Scientist: The target is an ATG5 UblA domain-containing autophagy protein from Colletotrichum: MDSIPQTLWDAKVPLHITHPSHPNTPLITSLPRFSYLALLVPRCSAFFRSQVSAFHHEELLLRNLPLGLLVDLYQPSLPWRLTVSDGDSWDISDTFLNCVKEVS

The starting antibody Fv is: VH: QVQLQESGPGLVAPSQSLSITCTVSGFSLALQGVNWVRQPPGKGLEWLGMISSTGSTSYNSALKSRLSISKDNSKSQVFLKMNSLHTDDTARYYCARRYGGAMDYWGQGTTVTVSS VL: DIVLTQSPASLSASVGETVTITCRASGNNNDYLAWYQQKQGKSPQLLVYYADDLADGVPSRFSGSGSGTQYSLKINSLQPDDFGSYYCQHSYNRIFTFGGGTKLEIK

Co-folded model of the target and the binder:
Amino acid sequence: MDSIPQTLWDAKVPLHITHPSHPNTPLITSLPRFSYLALLVPRCSAFFRSQVSAFHHEELLLRNLPLGLLVDLYQPSLPWRLTVSDGDSWDISDTFLNCVKEVS
Amino acid sequence: QVQLQESGPGLVAPSQSLSITCTVSGFSLALQGVNWVRQPPGKGLEWLGMISSTGSTSYNSALKSRLSISKDNSKSQVFLKMNSLHTDDTARYYCARRYGGAMDYWGQGTTVTVSS
Amino acid sequence: DIVLTQSPASLSASVGETVTITCRASGNNNDYLAWYQQKQGKSPQLLVYYADDLADGVPSRFSGSGSGTQYSLKINSLQPDDFGSYYCQHSYNRIFTFGGGTKLEIK
């Protein structure tokens, strides 16, 4: 039984997501640590009535990593306050190098 | 308070290049993109192109070969460059903040006259 | 590219009347259509976005409607300050396209 790894990855991360033009109208949700912010793109685009495609911790563009790894890298306060934008998300293949640059 | 302000050369000779700077305040270029729009005298609005929050660009297909849009997030500035000017590039040039598939804040615009 | 056909090109109406301006897109979109007002000598101002959402500060006598390829801007109880030009604008895949404009003249 792989209970420890599943428990860690099944843990939910609470999210407080805003569009910078509507900072007072958040999308409140949560995702498991094994999930990806990119899965929220259609829901965010519908909620904010805007074609949004990227997520930011403050102004930092978040890469397409498992959410749990992003939480461990940035150690944000919870609920994690994120901002959406009209920018491009990065490929998974570029993710490690950009995380090292942004953290350092 | 969101503001955008264009600064350009006013008068430019044909075949030369146009450079316009859009200076923004009240929002972050790292989080919101900017469009460029022009309006020839007595005519309608024409979209030129955009730069997104992360620096990706798209351009009006008819003008793409002559346009370049860039930005400097730390200076809160967006730059429009247009090469190989013609007299019919005479127009008022605007920058505007991207929002919801629209443009919610506009600069006052700057007039560029292309004349020999 | 999407082509927007805006009609009428010009329109005269009296204060207090209700007018409707139309915008037809050459292809379907996901309702990223906006309306702008431009008073003479001034920058455009956003009236409506996402087909029917009023921008902040816009009077409720303005309303947008439509979906797919057919959109309208309605102005109830025209005021003298409504004189000017109106533009629709469509957004698809980061590309923006404007309609040809409608000049509204108050009788």

How does it sit?

Colleague: All structures and outcomes here are computed, not measured. With each chain numbered sequentially, heavy-chain Leu31 nestles among target Pro20, His56, Glu59 and Thr83. CDR-H3 reaches target His19, Ser21 and His22, while CDR-H2 and CDR-L3 meet the target's acidic Asp86 and Asp88. CDR-L1 and CDR-L2 cover target Arg49, Ser50 and Gln51. This design is our initial template.

Scientist: What does light-chain Tyr32 to Phe do in CDR-L1?

Colleague: It is expected to reduce affinity. Either ring rests against target Ser50 and Gln51, and light-chain Arg94 gains a hydrogen bond to the backbone of target Gly87, so the contacts don't explain the decline.

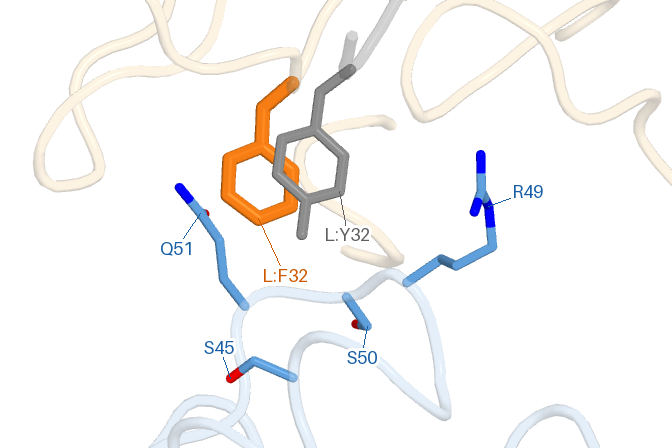
Light-chain Tyr32 to Phe near target Arg49, Ser50 and Gln51, with the old side chain gray, the new one orange and target residues blue. In every panel, a dashed line is a polar contact in that particular model; only those that persist from model to model count as bonds in the text.

Scientist: And heavy-chain Gln32 to Tyr with Gly100 to Thr?

Colleague: Predicted affinity falls sharply. In the template, CDR-H1's Gln32 hydrogen-bonds to target Ser21, and the backbone of CDR-H3's Gly100 to target Ser50. The variant cannot be placed reliably. Either larger side chain might crowd the interface.

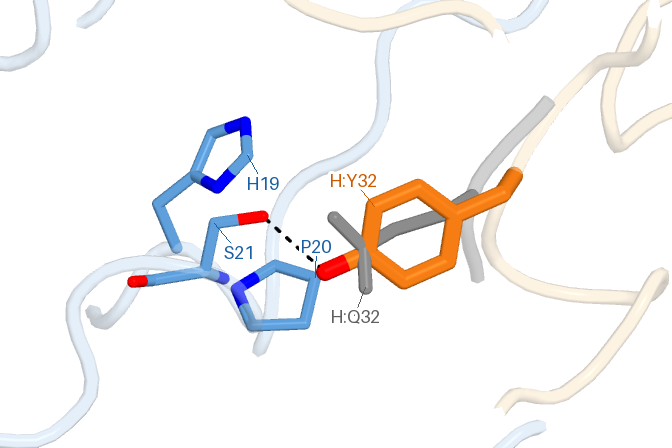
Heavy-chain Gln32 to Tyr beside target His19, Pro20 and Ser21.

Scientist: What about heavy-chain Leu31 to Arg and Ser52 to Tyr, plus light-chain Tyr50 to Lys?

Colleague: Together they are expected to reduce affinity greatly. They alter the leucine's seat and the residues lying against target Asp86 and Arg49, respectively. No dependable pose emerges, and no one mutation can be blamed.

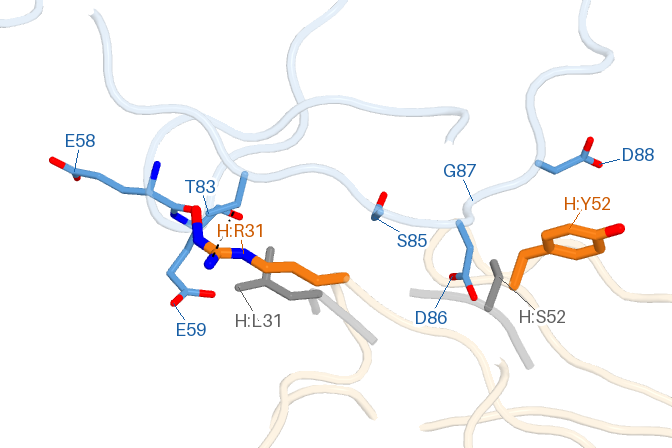
Heavy-chain Leu31 to Arg and Ser52 to Tyr, with target Glu59, Thr83 and Asp86.

Scientist: Heavy-chain Leu31 to Gly alone?

Colleague: A large reduction in affinity is expected, and the binding arrangement becomes uncertain. Glycine has no side chain to fill the space among target Pro20, His56, Glu59 and Thr83, which suggests this CDR-H1 leucine is an anchor.

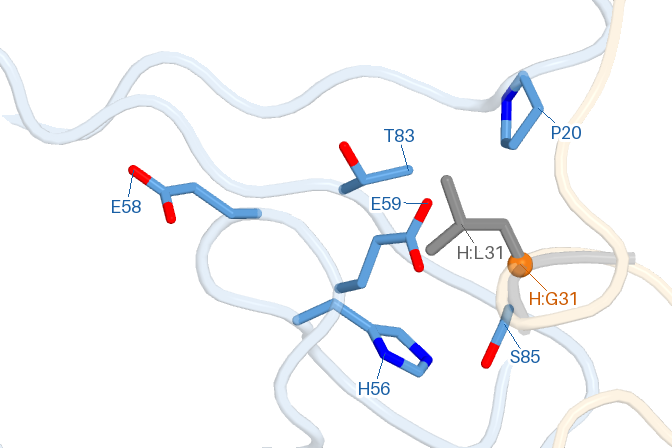
Heavy-chain Leu31 to Gly among target Pro20, His56, Glu59 and Thr83.

Scientist: How about heavy-chain Ser53 to Ala with light-chain Arg94 to Asn?

Colleague: This variant is expected to enhance affinity and becomes the template. In CDR-H2, Ala53 gives up serine's hydrogen bonds to target Ser85, Asp86 and Gly87, and its neighbours lose contacts too. In CDR-L3, Asn94 hydrogen-bonds to target Asp88, where arginine made a salt bridge. Lost bonds don't explain a gain, though perhaps the old polar groups poorly repaid the cost of shedding water.

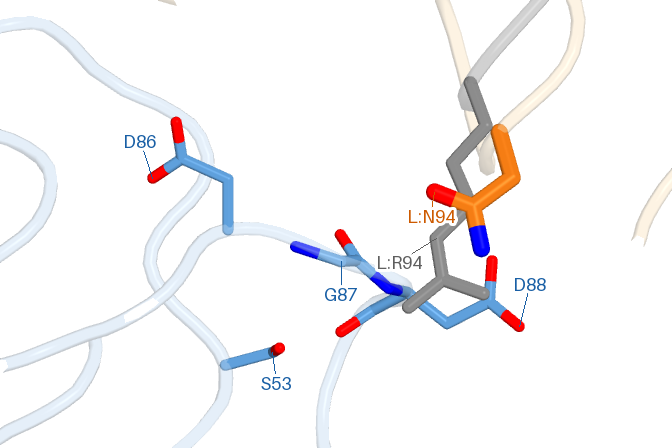
Light-chain Arg94 to Asn beside target Asp86, Gly87 and Asp88.

Scientist: What follows from heavy-chain Leu31 to Ala with Arg98 to Lys?

Colleague: Expected affinity drops steeply, with no trustworthy pose. Alanine shortens the apparent anchor, while lysine replaces a CDR-H3 arginine that hydrogen-bonds to target Gln51 and leans on Asp86 and Gly87. Either could contribute.

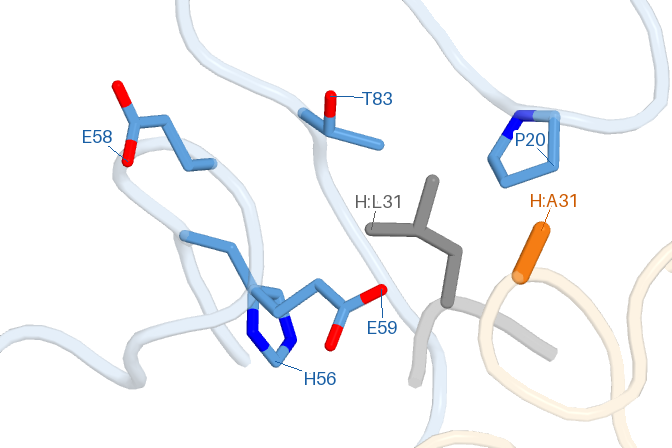
Heavy-chain Leu31 to Ala among target Pro20, His56, Glu59 and Thr83.

Scientist: And heavy-chain Gly100 to His?

Colleague: That is expected to reduce affinity. Glycine's backbone bond to target Ser50 gives way to hydrogen bonds with target His22 and the backbone of Phe48 and Arg49. However, heavy-chain Arg97 loses its bond to target Ser21, and heavy-chain Tyr99 its contact with target His19. The ring may fit at its neighbours' expense.

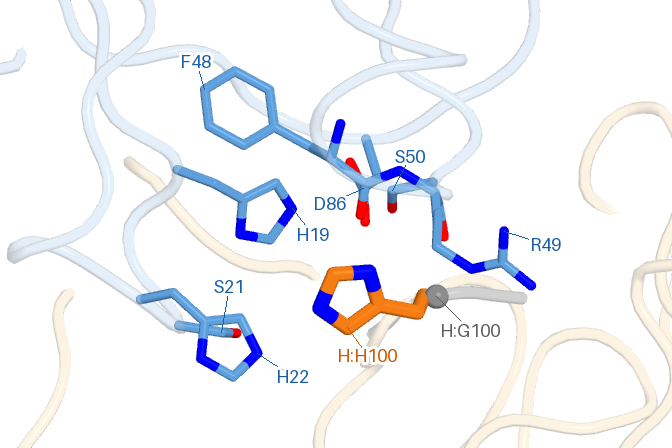
Heavy-chain Gly100 to His near target His22, Phe48, Arg49 and Ser50.

Scientist: What about light-chain Ser91 to Tyr and Asn94 to His, both in CDR-L3?

Colleague: Reduced affinity is the prediction. Tyr91 lies against target Gln51 without serine's hydrogen bond, while His94 keeps the bond to target Asp88. The heavy chain gains bonds elsewhere, so the cause is unclear.

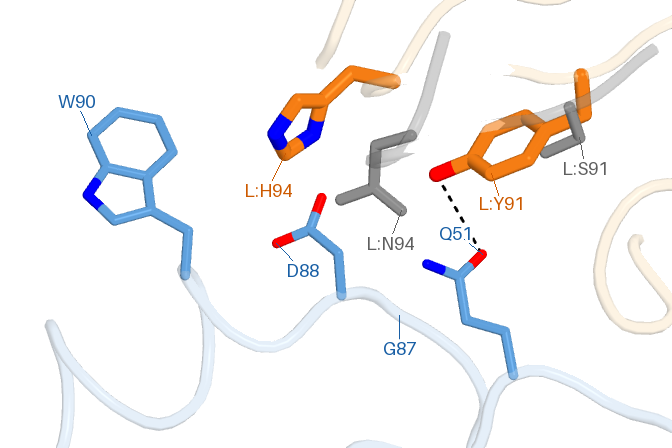
Light-chain Ser91 to Tyr and Asn94 to His, with target Gln51 and Asp88.

Scientist: Heavy-chain Ala30 to Pro, in CDR-H1?

Colleague: Affinity is expected to stay about the same. Both small nonpolar residues rest against target Glu59, and the template keeps alanine.

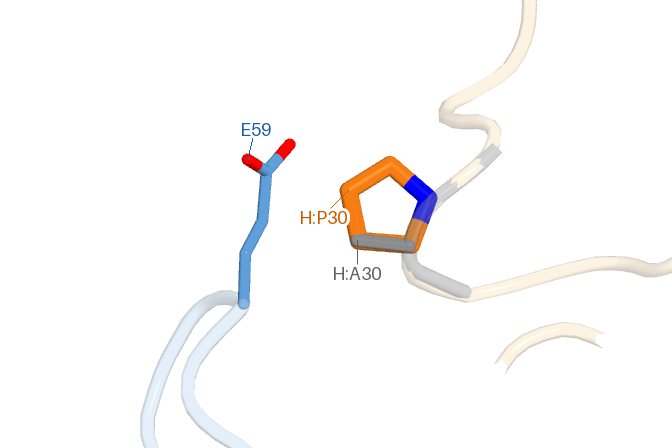
Heavy-chain Ala30 to Pro beside target Glu59.

Scientist: How does heavy-chain Arg97 to Tyr fare with light-chain Tyr50 to Gly and Asp53 to Asn?

Colleague: The combination is expected to reduce affinity substantially. In CDR-H3, Tyr97 still hydrogen-bonds to target Ser21. But CDR-L2 loses both its ring against target Arg49 and Asp53's salt bridge to it. Aromatic and acidic partners suit arginine's flat, positive tip, so those losses plausibly matter.

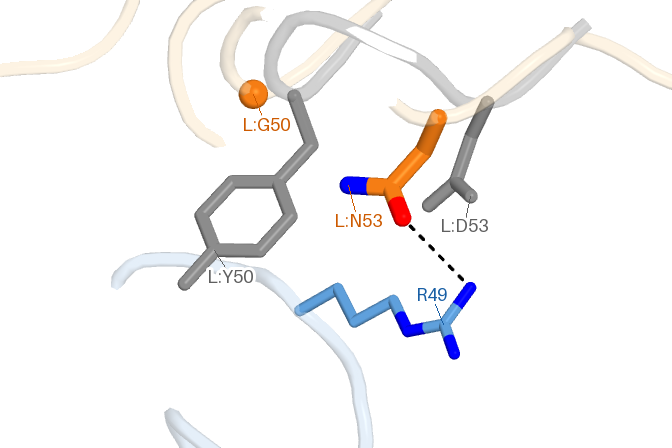
Light-chain Tyr50 to Gly and Asp53 to Asn around target Arg49.

Scientist: What does light-chain Tyr32 to Phe do on the current template?

Colleague: Here it is expected to enhance affinity, and it is carried forward. The ring stays against target Ser50 and Gln51, losing tyrosine's hydrogen bond to the Ser50 backbone. Meanwhile, heavy-chain Gly100 and Asp104 gain hydrogen bonds to target Asp86 and Ser21, respectively. The reversal from the starting design suggests that this mutation's effect depends on how the other loops sit.

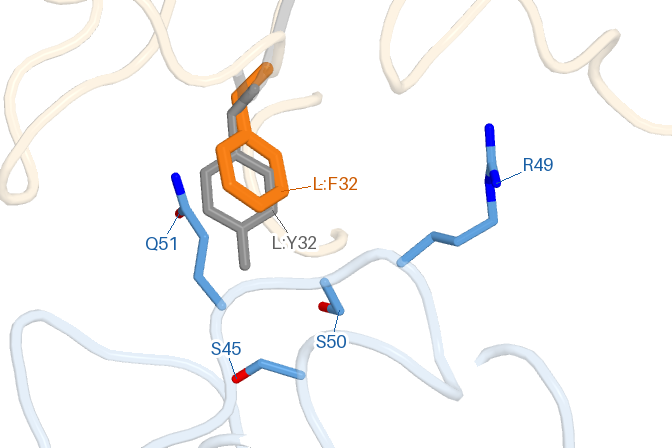
Light-chain Tyr32 to Phe near target Arg49, Ser50 and Gln51.

Scientist: And light-chain Tyr50 to Ser alone?

Colleague: Predicted affinity is reduced. Serine only grazes target Arg49, which supports the idea that tyrosine's broad face is useful there.

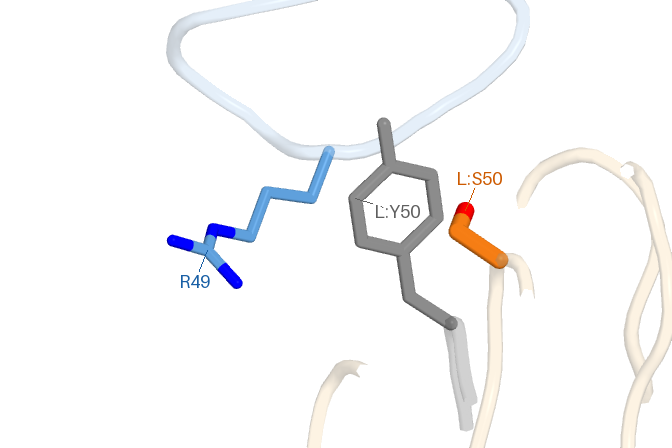
Light-chain Tyr50 to Ser beside target Arg49.

Scientist: What of light-chain Asp52 to Tyr, Asp53 to Glu and Ser91 to Tyr?

Colleague: They are expected to reduce affinity. Glu53 preserves a salt bridge to target Arg49, but Asp52's disappears. Tyr91 hydrogen-bonds to target Gln51 as serine does, while heavy-chain Arg98 stops doing so. The lost charge or added bulk could be responsible.

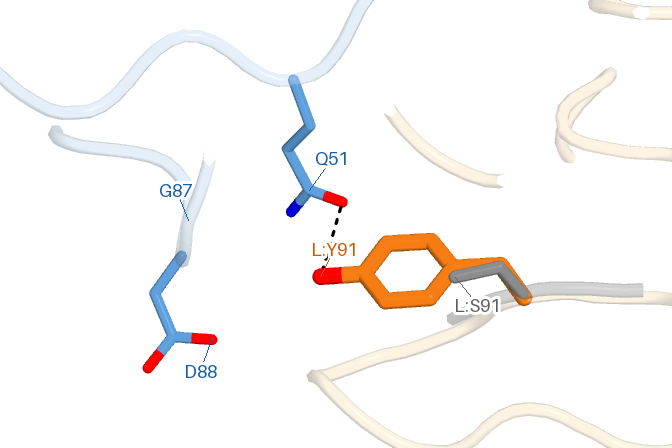
Light-chain Ser91 to Tyr near target Gln51, Gly87 and Asp88.

Scientist: How about heavy-chain Tyr99 to Ser with light-chain Tyr49 to Arg and Ser91 to Gly?

Colleague: Enhanced affinity is expected, so all three enter the template. In CDR-H3, Ser99 trades tyrosine's spread across target His19, Ser21 and His22 for a hydrogen bond to Ser21. In the light-chain framework, Tyr49 only brushes target His22, whereas the long arginine donates hydrogen bonds to the backbone of target Phe48 and Arg49. Light-chain Gly91 lets go of target Gln51, as do light-chain Phe32 and heavy-chain Arg98, but light-chain Tyr92 and Asn93 take it up. Glycine may let that loop resettle, though the mutations' contributions cannot be separated.

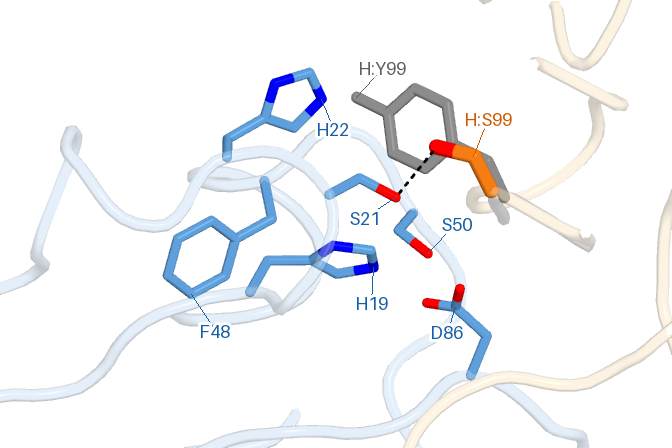
Heavy-chain Tyr99 to Ser near target His19, Ser21 and His22.

Scientist: And heavy-chain Leu31 to Asp with Gly100 to His?

Colleague: That pair is expected to reduce affinity severely, leaving no convincing pose. Aspartate would put a negative charge where leucine touches target Glu59, and histidine might disturb glycine's backbone bond to target Asp86.

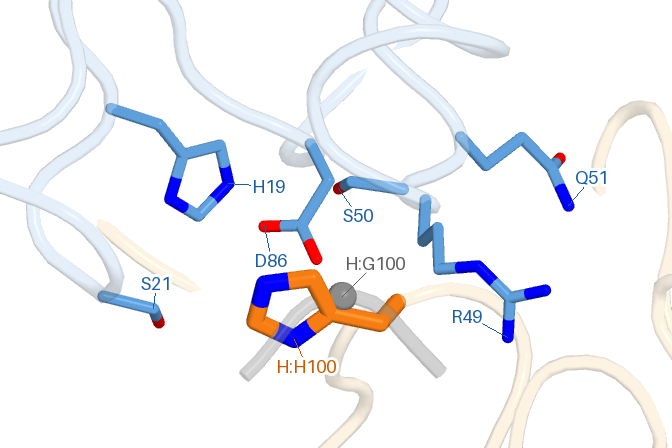
Heavy-chain Gly100 to His near target Ser21, Ser50 and Asp86.

Scientist: Which design comes out best?

Colleague: The one carrying heavy-chain Ala53 and Ser99 with light-chain Phe32, Arg49, Gly91 and Asn94. Its interface is modelled with confidence, and its expected affinity is greatly enhanced over the start: VH: QVQLQESGPGLVAPSQSLSITCTVSGFSLALQGVNWVRQPPGKGLEWLGMISATGSTSYNSALKSRLSISKDNSKSQVFLKMNSLHTDDTARYYCARRSGGAMDYWGQGTTVTVSS VL: DIVLTQSPASLSASVGETVTITCRASGNNNDFLAWYQQKQGKSPQLLVRYADDLADGVPSRFSGSGSGTQYSLKINSLQPDDFGSYYCQHGYNNIFTFGGGTKLEIK

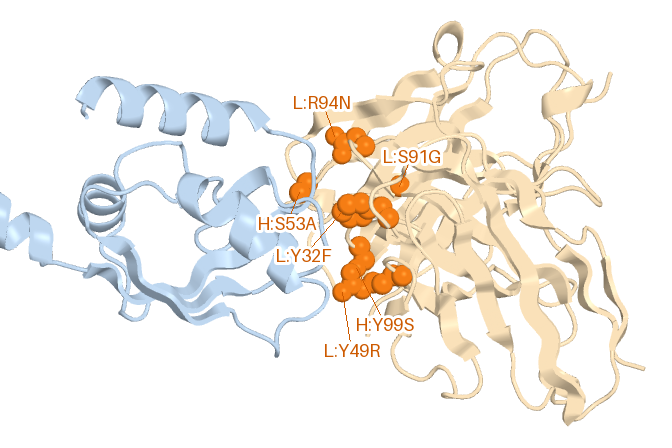
The whole final complex, with the target pale blue, the binder pale orange and side chains that differ from the start as orange spheres.

Scientist: So what does this target want from a binder?

Colleague: The predictions favor hydrophobic leucine at heavy-chain 31, seated among target Pro20, His56, Glu59 and Thr83. They favor aromatic and acidic partners for target Arg49, supplied by light-chain Tyr50, Asp52 and Asp53. Neutral polar side chains complete the interface: heavy-chain Gln32 and Ser99 at target Ser21, and light-chain Asn93 and Asn94 at target Gln51 and Asp88.

Small residues at heavy-chain 53 and 99 and light-chain 91, like light-chain Arg49 and Asn94, are supported only in combinations, and light-chain Phe32 depends on context. The predictions argue against shrinking or charging heavy-chain Leu31, stripping target Arg49 of its partners, or enlarging heavy-chain Gly100, even when the larger residue makes new hydrogen bonds.